# Antibody substitutions at the helix and strands of a DUF4189 protein

The target, a DUF4189 domain-containing protein from Burkholderiales: MNKALRARISVALALSAAASAFAADEPWAVAGQQGLVRLVIVPAALEKDTEAYARQVARLCEPERTCFLNFYTNSTGAPLAVPLPDAISNEATATFRRSTKNGAERFMWSCRMKLQEPCF

The starting antibody Fv: VH: EVQLVESGGGLVQPGGSLRLSCAASGFDIFYYQIHWVRQAPGKGLEWVASIYPFTGSKSYADSVKGRFTISADTSKNTAYLQMNSLRAEDTAVYYCARNLPSYDDDYDSLTFAYWGQGTLVTVSS VL: DIQMTQSPSSLSASVGDRVTITCRASQSVSSNYLAWYQQKPGKAPKLLIYSASTLQSGVPSRFSGSRSGTDFTLTISSLQPEDFATYYCQQSYKYGRATFGQGTKVELK

Folding the sequences together gives this model.
């Protein structure tokens, strides 16, 4: 009895953890581009996961190339369009910038996230 | 208040090694470029190395490439400079510096806005 | 790398004088990538100006920066006793790299 119950709980937890790991490694959707800026949709479960953002920046940005990313959640499920619907553009979470001139890089949280200063 | 405190300097023989530390407070180094800049006695400033922990991007001056390694431990909010195969010309005060955070869309962040007090490295027989 | 050549290497001046320091880049450099620092003996450098002409917070308005071609200029409009120091220009040309000028020492005449 206890063996079977513990096995069922373990399987459920393993599936939950595996699903989260796959979501974290999955390419985040790119809704489109405005000028140099690509518009990236963040899975809600990962919206505050700094390491997940760092991995997506590594995926989306080629080394030593200009890379401008704006990150948003889409809690309303609004359609992805360019320009972004207000429902999405109001949910900015972060930005990333890399200059090809001098290699300067900056990741910055939106102040809406209440994570750290400076923010935008 | 933003603070940077260097440590680990001292007297070392040519060919020796030292590890410098840059302990940061008042900000999270994960989100900032951290730099090492050195100044030989009576001489000018020389940039040595930079790291951006968020991306892991690193760069080195040609004079130290292959001998020095910059790293960061974000759990300790500390950057490091591992200096190997030290030479007499590496004798200097080593400063740790942080970039100036740009406002939105400004990406010129290689300006050294905050500096530590420096730590002296002397390479002498 | 872009070499930054400062002139003069040193100068003597009196309180109240107008002081001009020039930094010449070995090739064209956008103003966005040029900064000026002040350093007093035994102290770390202090950022004065970034983006060639923008004053860092807390820097007195007697300091100004400008550009003409490959020449960048730091001007102190009326030298004060606390301005006797060594001044460095700095550019960030190559990806992730920076170079400083050799410095200009401003001394009391």
């Amino acid at each position: 009895m206890n063996k079977a119950l513990r096995a069922r709980i373990s399987v459920a937890l393993a599936l939950s953890a595996a699903a989260s790991a796959f979501a974290a490694d999955e390419p985040w959707a790119v809704a489109g581009q405005q000028g140099l800026v690509r518009l990236v949709i963040v899975p809600a479960a990962l919206e505050k996961d700094t390491e997940a953002y760092a991995r997506q920046v590594a995926r989306l940005c080629e080394p030593e190339r200009t890379c401008f990313l704006n990150f948003y959640t889409n809690s309303t499920g609004a359609p992805l369009a360019v320009p972004l619907p207000d429902a999405i553009s109001n949910e900015a979470t972060a930005t990333f910038r890399r200059s090809t001139k001098n290699g300067a890089e900056r990741f910055m949280w939106s102040c809406r996230m209440k994570l750290q200063e400076p923010c935008f | 208040e933003v603070q940077l405190v260097e440590s680990g300097g001292g007297l070392v023989q040519p060919g020796g090694s030292l590890r410098l530390s840059c302990a940061a407070s008042g900000f999270d180094i994960f989100y900032y470029q951290i730099h090492w800049v050195r100044q030989a006695p009576g001489k000018g400033l020389e940039w040595v190395a930079s790291i951006y922990p968020f991306t892991g991007s690193k760069s080195y001056a040609d004079s130290v490439k292959g001998r020095f390694t910059i790293s960061a431990d974000t759990s300790k909010n500390t950057a490091y400079l591992q200096m190997n195969s030290l030479r007499a010309e590496d004798t200097a005060v080593y400063y740790c510096a942080r970039n100036l955070p740009s406002y939105d869309d400004d990406y010129d962040s290689l300006t050294f806005a905050y500096w530590g007090q420096g730590t002296l490295v002397t390479v002498s027989s | 790398d872009i070499q930054m050549t400062q002139s003069p290497s040193s100068l003597s001046a009196s309180v109240g004088d107008r002081v001009t320091i020039t930094c010449r880049a070995s090739q064209s450099v956008s103003s966005n990538y040029l900064a000026w620092y002040q350093q007093k003996p035994g102290k770390a450098p202090k950022l004065l100006i970034y983006s060639a002409s923008t004053l860092q917070s807390g820097v007195p308005s007697r300091f100004s920066g400008s550009r003409s071609g490959t020449d960048f200029t730091l001007t102190i409009s009326s030298l004060q006793p606390e301005d006797f120091a060594t001044y460095y220009c700095q550019q960030s040309y190559k990806y992730g790299r920076a170079t400083f000028g050799q410095g200009t020492k401003v001394e009391l005449k």

The site spanned a target helix around Thr50 to Val57, strands around Phe96 to Trp109, and loops carrying Asn102 and Pro118. Antibody residues are labelled heavy-chain or light-chain and numbered sequentially along each chain; all others are the target's. Every structure and binding outcome here was predicted by computation, and none was measured.

## The light-chain edge and the neighbouring heavy-chain loops

The first variant was heavy-chain Gln33→Arg/light-chain Tyr95→Ser. The glutamine had only grazed Gly103 to Glu105, while the tyrosine rested on Asn102 and Gly103. It ranked about level with the start and was not kept. The arginine formed a salt bridge with Glu105, and the serine made a backbone-to-backbone hydrogen bond with Asn102, perhaps offsetting the lost ring.

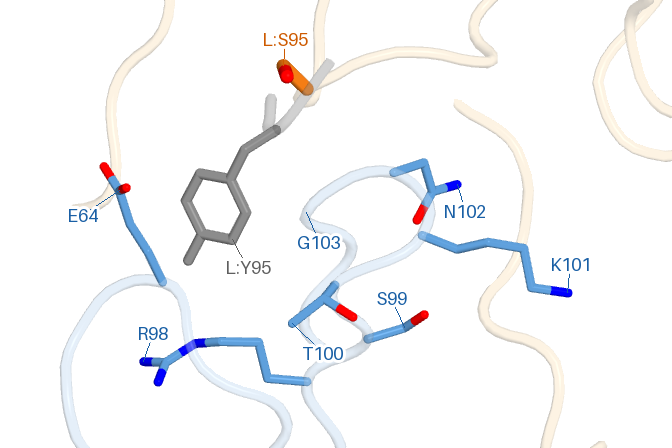
Light-chain Tyr95→Ser near target Lys101, Asn102 and Gly103, with the old side chain gray, the new one orange and the target's residues blue. The close-ups each come from a single predicted structure, whose polar contacts are dashed; the text follows the consensus of the predictions, so the two can differ.

Heavy-chain Phe54→Ile/light-chain Tyr95→His changed that tyrosine again, along with a phenylalanine seated among Tyr53, Ala54, Val57, Phe96 and Phe107. The pair ranked lower. The antibody docked differently, with the isoleucine against Arg38 and Leu60 and the histidine lacking a lasting partner. A branched side chain may have been a poor substitute for a flat ring in that hydrophobic patch.

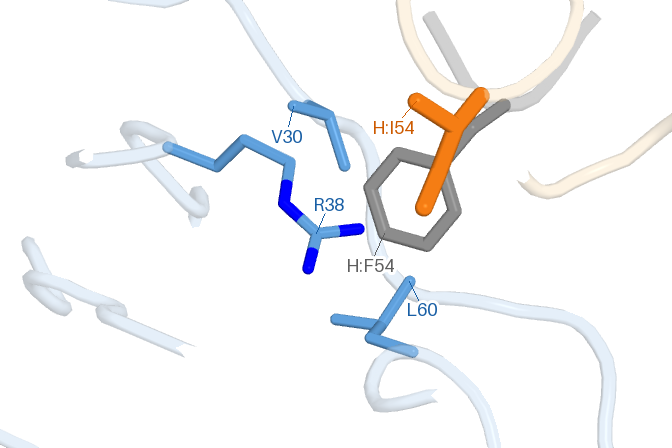
Heavy-chain Phe54→Ile near target Val30, Arg38 and Leu60, with the old binder laid onto the new pose.

In heavy-chain Asp106→Gly/light-chain Tyr33→Leu, the aspartate had made no consistent contact, and the tyrosine had leaned on Lys101 and Asn102. This variant ranked far lower. The pose changed, and neither new residue held onto the target. Lost loop contact or a floppier CDR-H3, owing to the glycine, could have been responsible.

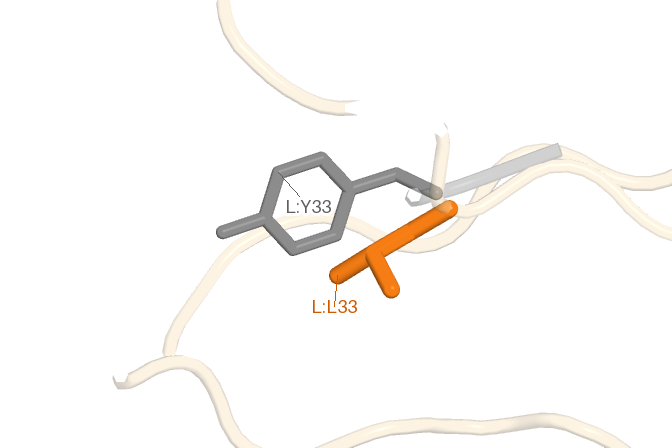
Light-chain Tyr33→Leu, with the old binder laid onto the new pose and no target residue near enough to draw.

Heavy-chain Tyr52→Leu/light-chain Tyr95→Thr replaced the ring over Asn102 and Gly103, plus one that lay along Glu105 and Arg106 and hydrogen-bonded to the Phe107 backbone. The result ranked well below the start. Leucine kept only Glu105, and threonine just brushed Thr100 and Lys101. Heavy-chain Gln33 gained contacts, but these apparently could not make up for the losses.

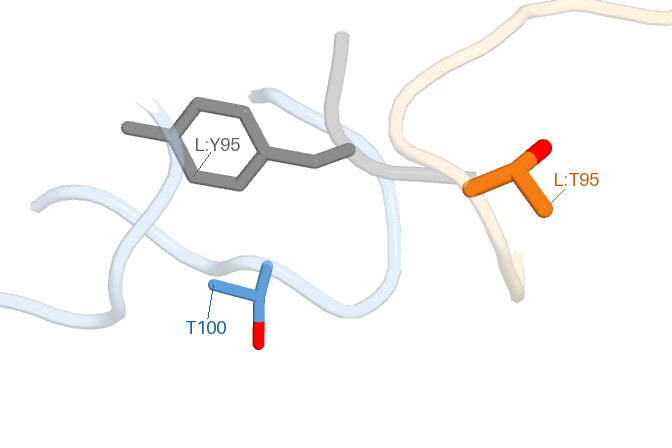
Light-chain Tyr95→Thr near target Thr100, with the old binder laid onto the new pose.

## The strand face and the adjoining helix

Heavy-chain Ser57→Arg/Asp105→Trp exchanged a serine hydrogen-bonded to Glu105 and an aspartate salt-bridged to Arg97. It ranked higher and became the best design so far, so both substitutions were carried forward. The arginine paired with Glu105 and bonded to the Gly103 backbone, despite the like charge of nearby Arg98. The tryptophan spread over Phe68, Arg97, Ser99 and Ala104. Burying that surface may have been worth more than an exposed salt bridge, though either substitution could have supplied the gain.

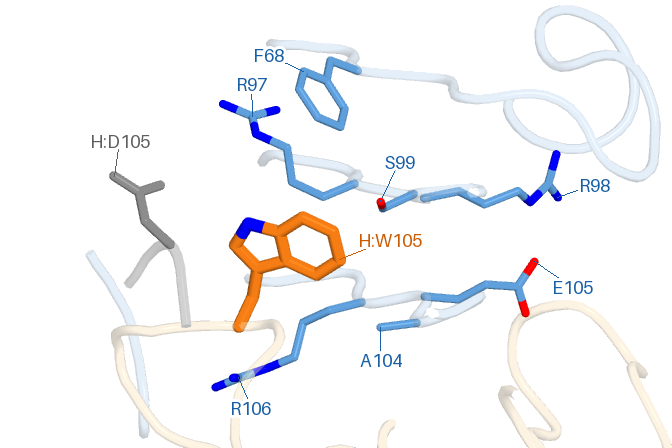
Heavy-chain Asp105→Trp among target Phe68, Arg97, Ser99 and Ala104, with the old binder laid onto the new pose.

Next came heavy-chain Tyr31→Leu/Phe54→Asp. The tyrosine had hydrogen-bonded to Thr50 and Trp109 and touched Phe107 and Gln116, and the phenylalanine had filled the hydrophobic patch. The ranking fell far below the best design so far, and no reliable pose emerged. Putting a charge in that patch while removing the neighbouring hydrogen bonds was probably costly.

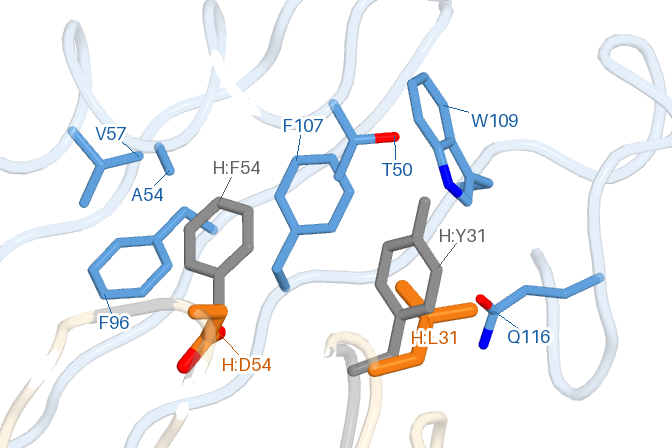
Heavy-chain Tyr31→Leu/Phe54→Asp near target Thr50, Phe96, Phe107 and Trp109, with the variant laid onto the earlier design's pose.

Heavy-chain Thr55→Arg/Trp105→Tyr altered the broad tryptophan contact and a threonine that touched Phe96 and hydrogen-bonded to Glu105. This one ranked lower. The arginine reached Val57 and salt-bridged to Glu105 but sat close to Arg98, while the tyrosine retained only Arg97. Reduced coverage, charge repulsion or both could explain it.

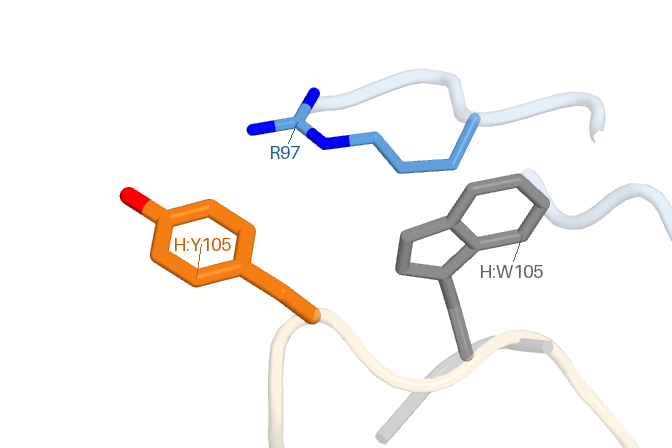
Heavy-chain Trp105→Tyr near target Arg97, with the old binder laid onto the new pose.

Heavy-chain Phe54→Asn/Asp106→Gln took the ring from the hydrophobic patch and changed an aspartate that by now made a backbone hydrogen bond with Asn102. It ranked far lower, with no dependable docking. Asparagine carries no charge, so merely being small and polar may have been enough to hurt, although the glutamine's share was unknown.

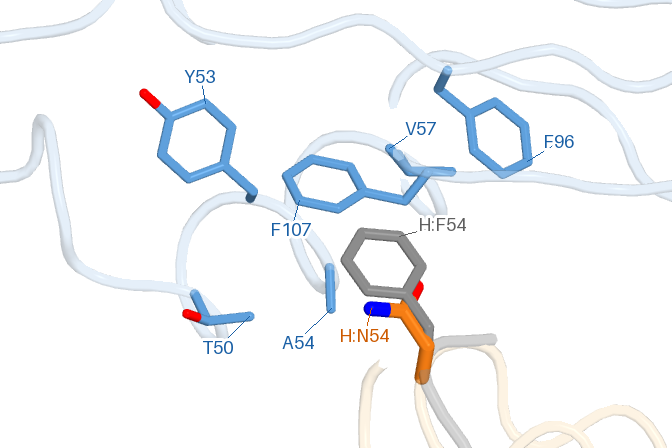
Heavy-chain Phe54→Asn near target Tyr53, Val57, Phe96 and Phe107, with the variant laid onto the earlier design's pose.

## Around Arg106, Phe107 and Pro118

In heavy-chain Pro101→Arg/Ser102→Trp, the proline had rested against Pro118, and the serine had made a backbone hydrogen bond with Arg106. The variant ranked lower. Both interactions survived, and the arginine added Met108 and a bond to the Phe107 backbone. Heavy-chain Tyr32 lost its bond to the Glu117 backbone, while heavy-chain Gln33 gained one to that of Glu105. These contacts did not explain the drop.

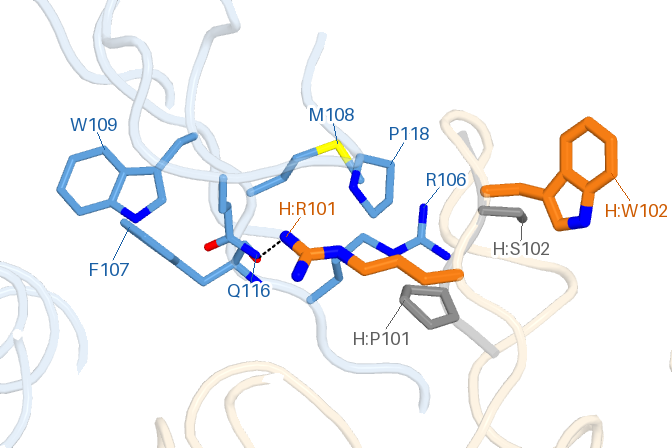
Heavy-chain Pro101→Arg/Ser102→Trp near target Arg106, Phe107, Met108 and Pro118.

Heavy-chain Tyr52→Phe/Tyr103→Asp removed the hydroxyl from the ring bonded to the Phe107 backbone and replaced a tyrosine touching Cys119. It too ranked lower. Phenylalanine still lay along Glu105 and Arg106 but made no hydrogen bond, and the aspartate only skimmed Arg106. The hydroxyl seemed to matter, though the Cys119 contact disappeared as well.

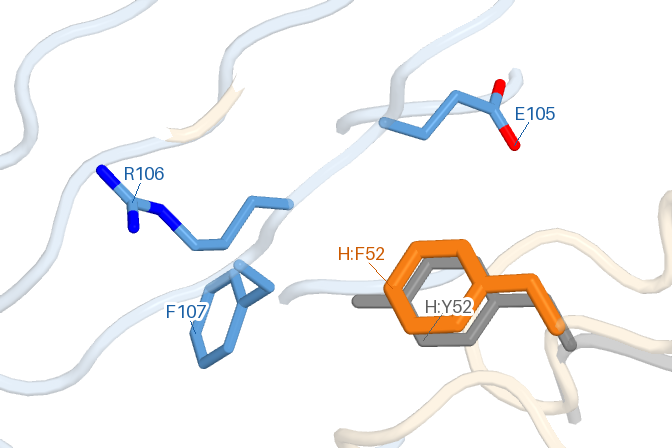
Heavy-chain Tyr52→Phe beside target Glu105, Arg106 and Phe107.

Heavy-chain Asp28→Pro/Tyr52→Met combined another change to that tyrosine with one at an aspartate that had no regular partner. The combination ranked below the best design so far. Proline picked up Gln116, but methionine held only Glu105, and heavy-chain Trp105 slipped off Phe68. A flexible chain apparently replaced neither the ring nor its hydroxyl.

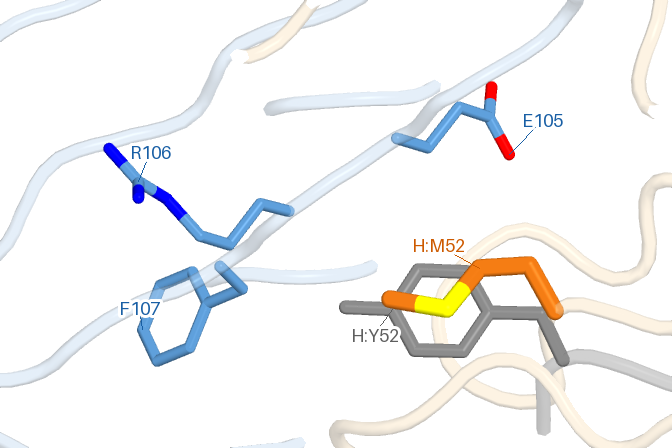
Heavy-chain Tyr52→Met beside target Glu105, Arg106 and Phe107.

Heavy-chain Tyr32→Gly/Phe54→Trp removed a tyrosine bonded to the Glu117 backbone and enlarged the ring in the hydrophobic patch. It ranked much lower, and the complex could not be placed with confidence. Tryptophan may have been too bulky, or glycine may have loosened CDR-H1.

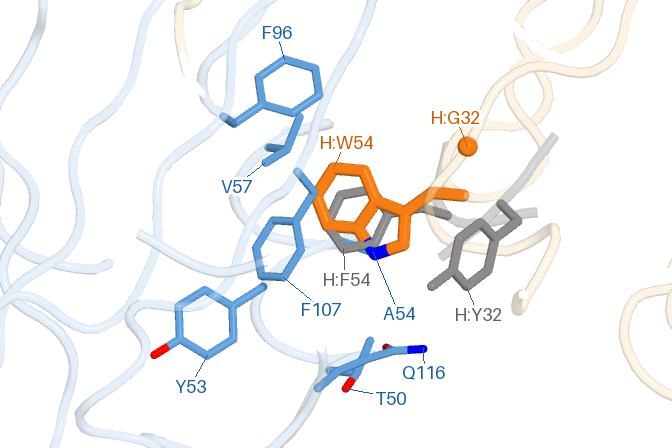
Heavy-chain Tyr32→Gly/Phe54→Trp near target Tyr53, Phe96, Phe107 and Gln116.

Heavy-chain Tyr52→Trp/Ser102→Tyr changed the residues hydrogen-bonded to Phe107 and Arg106, respectively. The outcome was a far lower rank. The new tyrosine kept the backbone bond and leaned on Arg106, but tryptophan touched only Glu105, and contacts with Ala54, Glu117 and Cys119 were lost elsewhere. Every replacement of heavy-chain Tyr52 had lost the Phe107 bond, suggesting that both its shape and its hydroxyl counted.

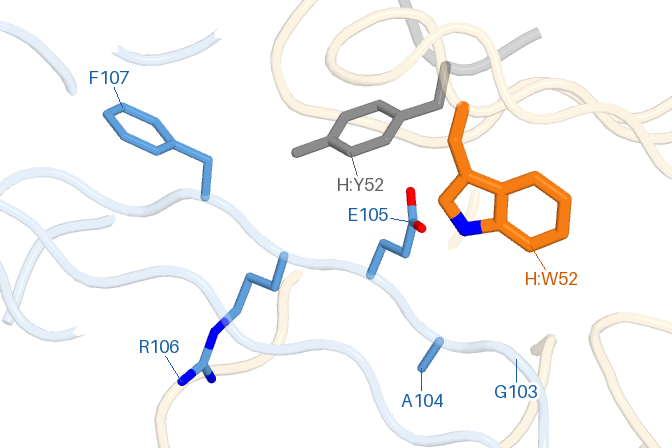
Heavy-chain Tyr52→Trp near target Glu105, Arg106 and Phe107.

## The helix side and the flanking loops

In heavy-chain Phe54→Leu/light-chain Tyr33→Lys, the phenylalanine had bridged helix and strands, and the tyrosine had touched and hydrogen-bonded to Asn102. This pair ranked far lower. Leucine reached only Ala54 and Phe107, and lysine touched Asn102 without the bond. Hydrogen bonds to Glu105 and Gly103 and the Pro118 contact also vanished, hinting that the whole interface had loosened.

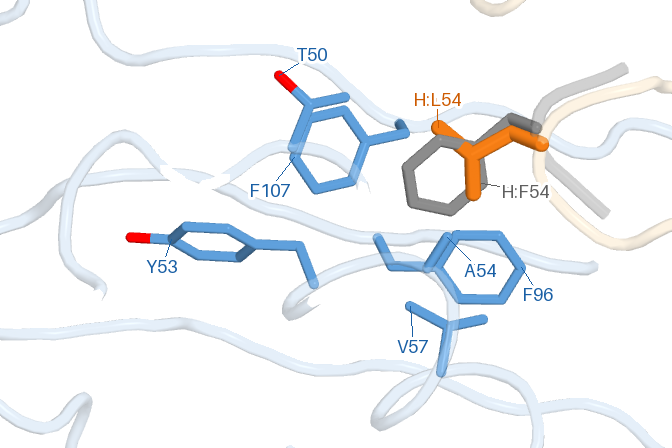
Heavy-chain Phe54→Leu among target Tyr53, Ala54, Val57, Phe96 and Phe107.

Heavy-chain Phe54→Thr/Asp104→Tyr replaced the same ring and an aspartate in glancing contact with Arg106. Its rank dropped a long way, and no trustworthy pose was found. Threonine was probably too small and polar to fill the patch.

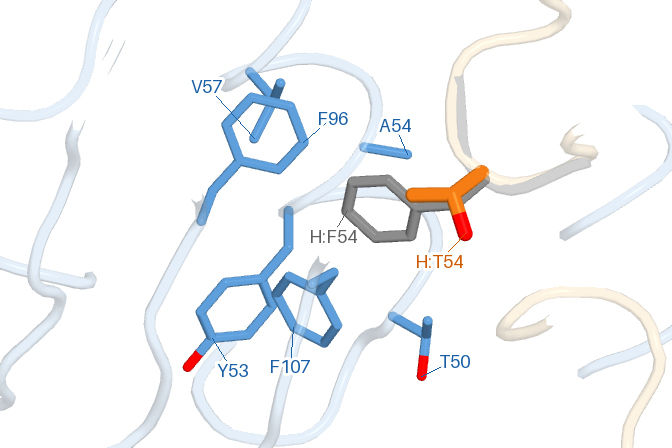
Heavy-chain Phe54→Thr near target Tyr53, Val57, Phe96 and Phe107, with the variant laid onto the earlier design's pose.

Heavy-chain Phe30→Arg/Pro101→Ile changed a ring lying on Thr50 and Ala54 and the proline against Pro118. The variant ranked higher, and both substitutions were kept. Arginine stayed on Thr50 and added a salt bridge to Glu51, while isoleucine preserved the Pro118 contact. Heavy-chain Gln33 gained a bond to the Glu105 backbone, although heavy-chain Tyr103 left Cys119. Charge pairing on the helix was a plausible cause, but the arginine was never tried alone.

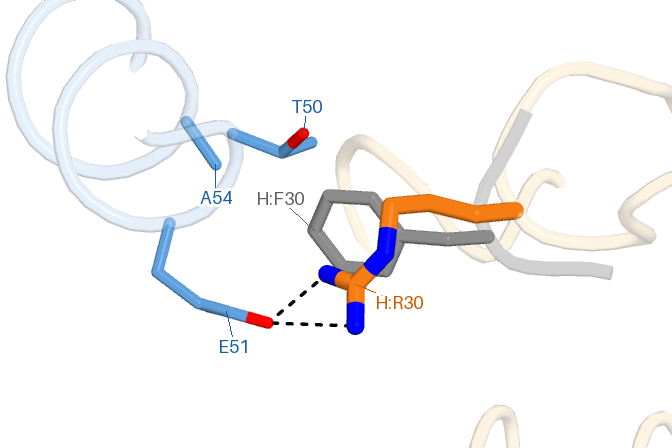
Heavy-chain Phe30→Arg beside target Thr50, Glu51 and Ala54.

Heavy-chain Thr55→Lys/Trp105→Thr replaced the threonine at Phe96 and Glu105 and the tryptophan, which now also reached Arg98 and Arg106. It ranked far lower than the best design so far and gave no credible pose. Both variants at these positions had paired a long positive side chain with a smaller replacement for tryptophan, so the two effects could not be separated.

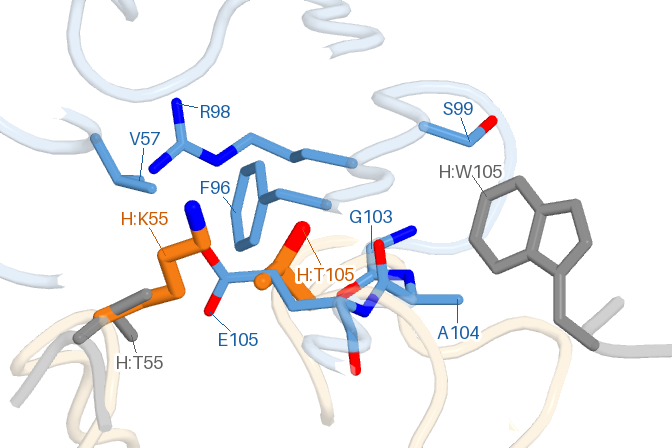
Heavy-chain Thr55→Lys/Trp105→Thr near target Phe96, Arg98, Ala104 and Glu105, with the variant laid onto the earlier design's pose.

## The whole interface

The best design overall carried heavy-chain Phe30→Arg/Ser57→Arg/Pro101→Ile/Asp105→Trp. It ranked far higher than the start, with a confidently predicted interface.

Its sequence: VH: EVQLVESGGGLVQPGGSLRLSCAASGFDIRYYQIHWVRQAPGKGLEWVASIYPFTGRKSYADSVKGRFTISADTSKNTAYLQMNSLRAEDTAVYYCARNLISYDWDYDSLTFAYWGQGTLVTVSS VL: DIQMTQSPSSLSASVGDRVTITCRASQSVSSNYLAWYQQKPGKAPKLLIYSASTLQSGVPSRFSGSRSGTDFTLTISSLQPEDFATYYCQQSYKYGRATFGQGTKVELK

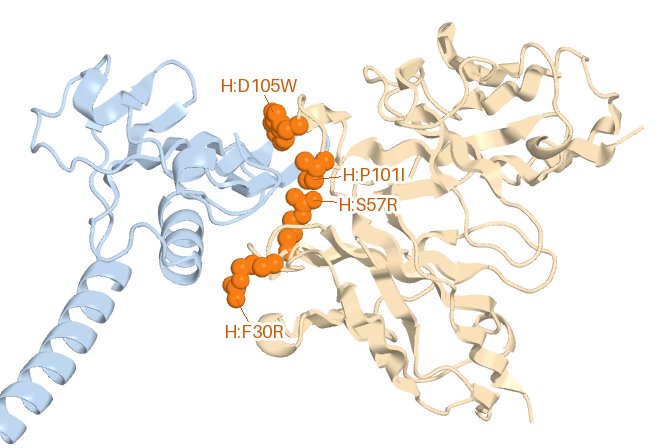
The whole final complex, with the target pale blue, the binder pale orange and the side chains that differ from the start as orange spheres.

Substitutions always came in pairs, so single-position preferences remain inferences. The predictions favored heavy-chain Phe54 in the hydrophobic patch between helix and strands, heavy-chain Tyr52 bonded to the Phe107 backbone, and a broad ring, heavy-chain Trp105, over Phe68 and Arg97. Around these they favored heavy-chain Tyr31 by Thr50 and Trp109, a small polar heavy-chain Thr55, and light-chain Tyr33 against Asn102. Arginines at heavy-chain 30 and 57, near Glu51 and Glu105, and a nonpolar isoleucine at heavy-chain 101 also fitted.

The predictions disfavored smaller, polar or bulkier replacements for heavy-chain Phe54, every tested alternative to heavy-chain Tyr52, and large rings at heavy-chain 102. Variants that shrank heavy-chain Trp105 while putting a positive charge at heavy-chain 55 also fared poorly. A new salt bridge was not enough by itself: the favored designs made their additions with the existing contacts at Phe107 intact.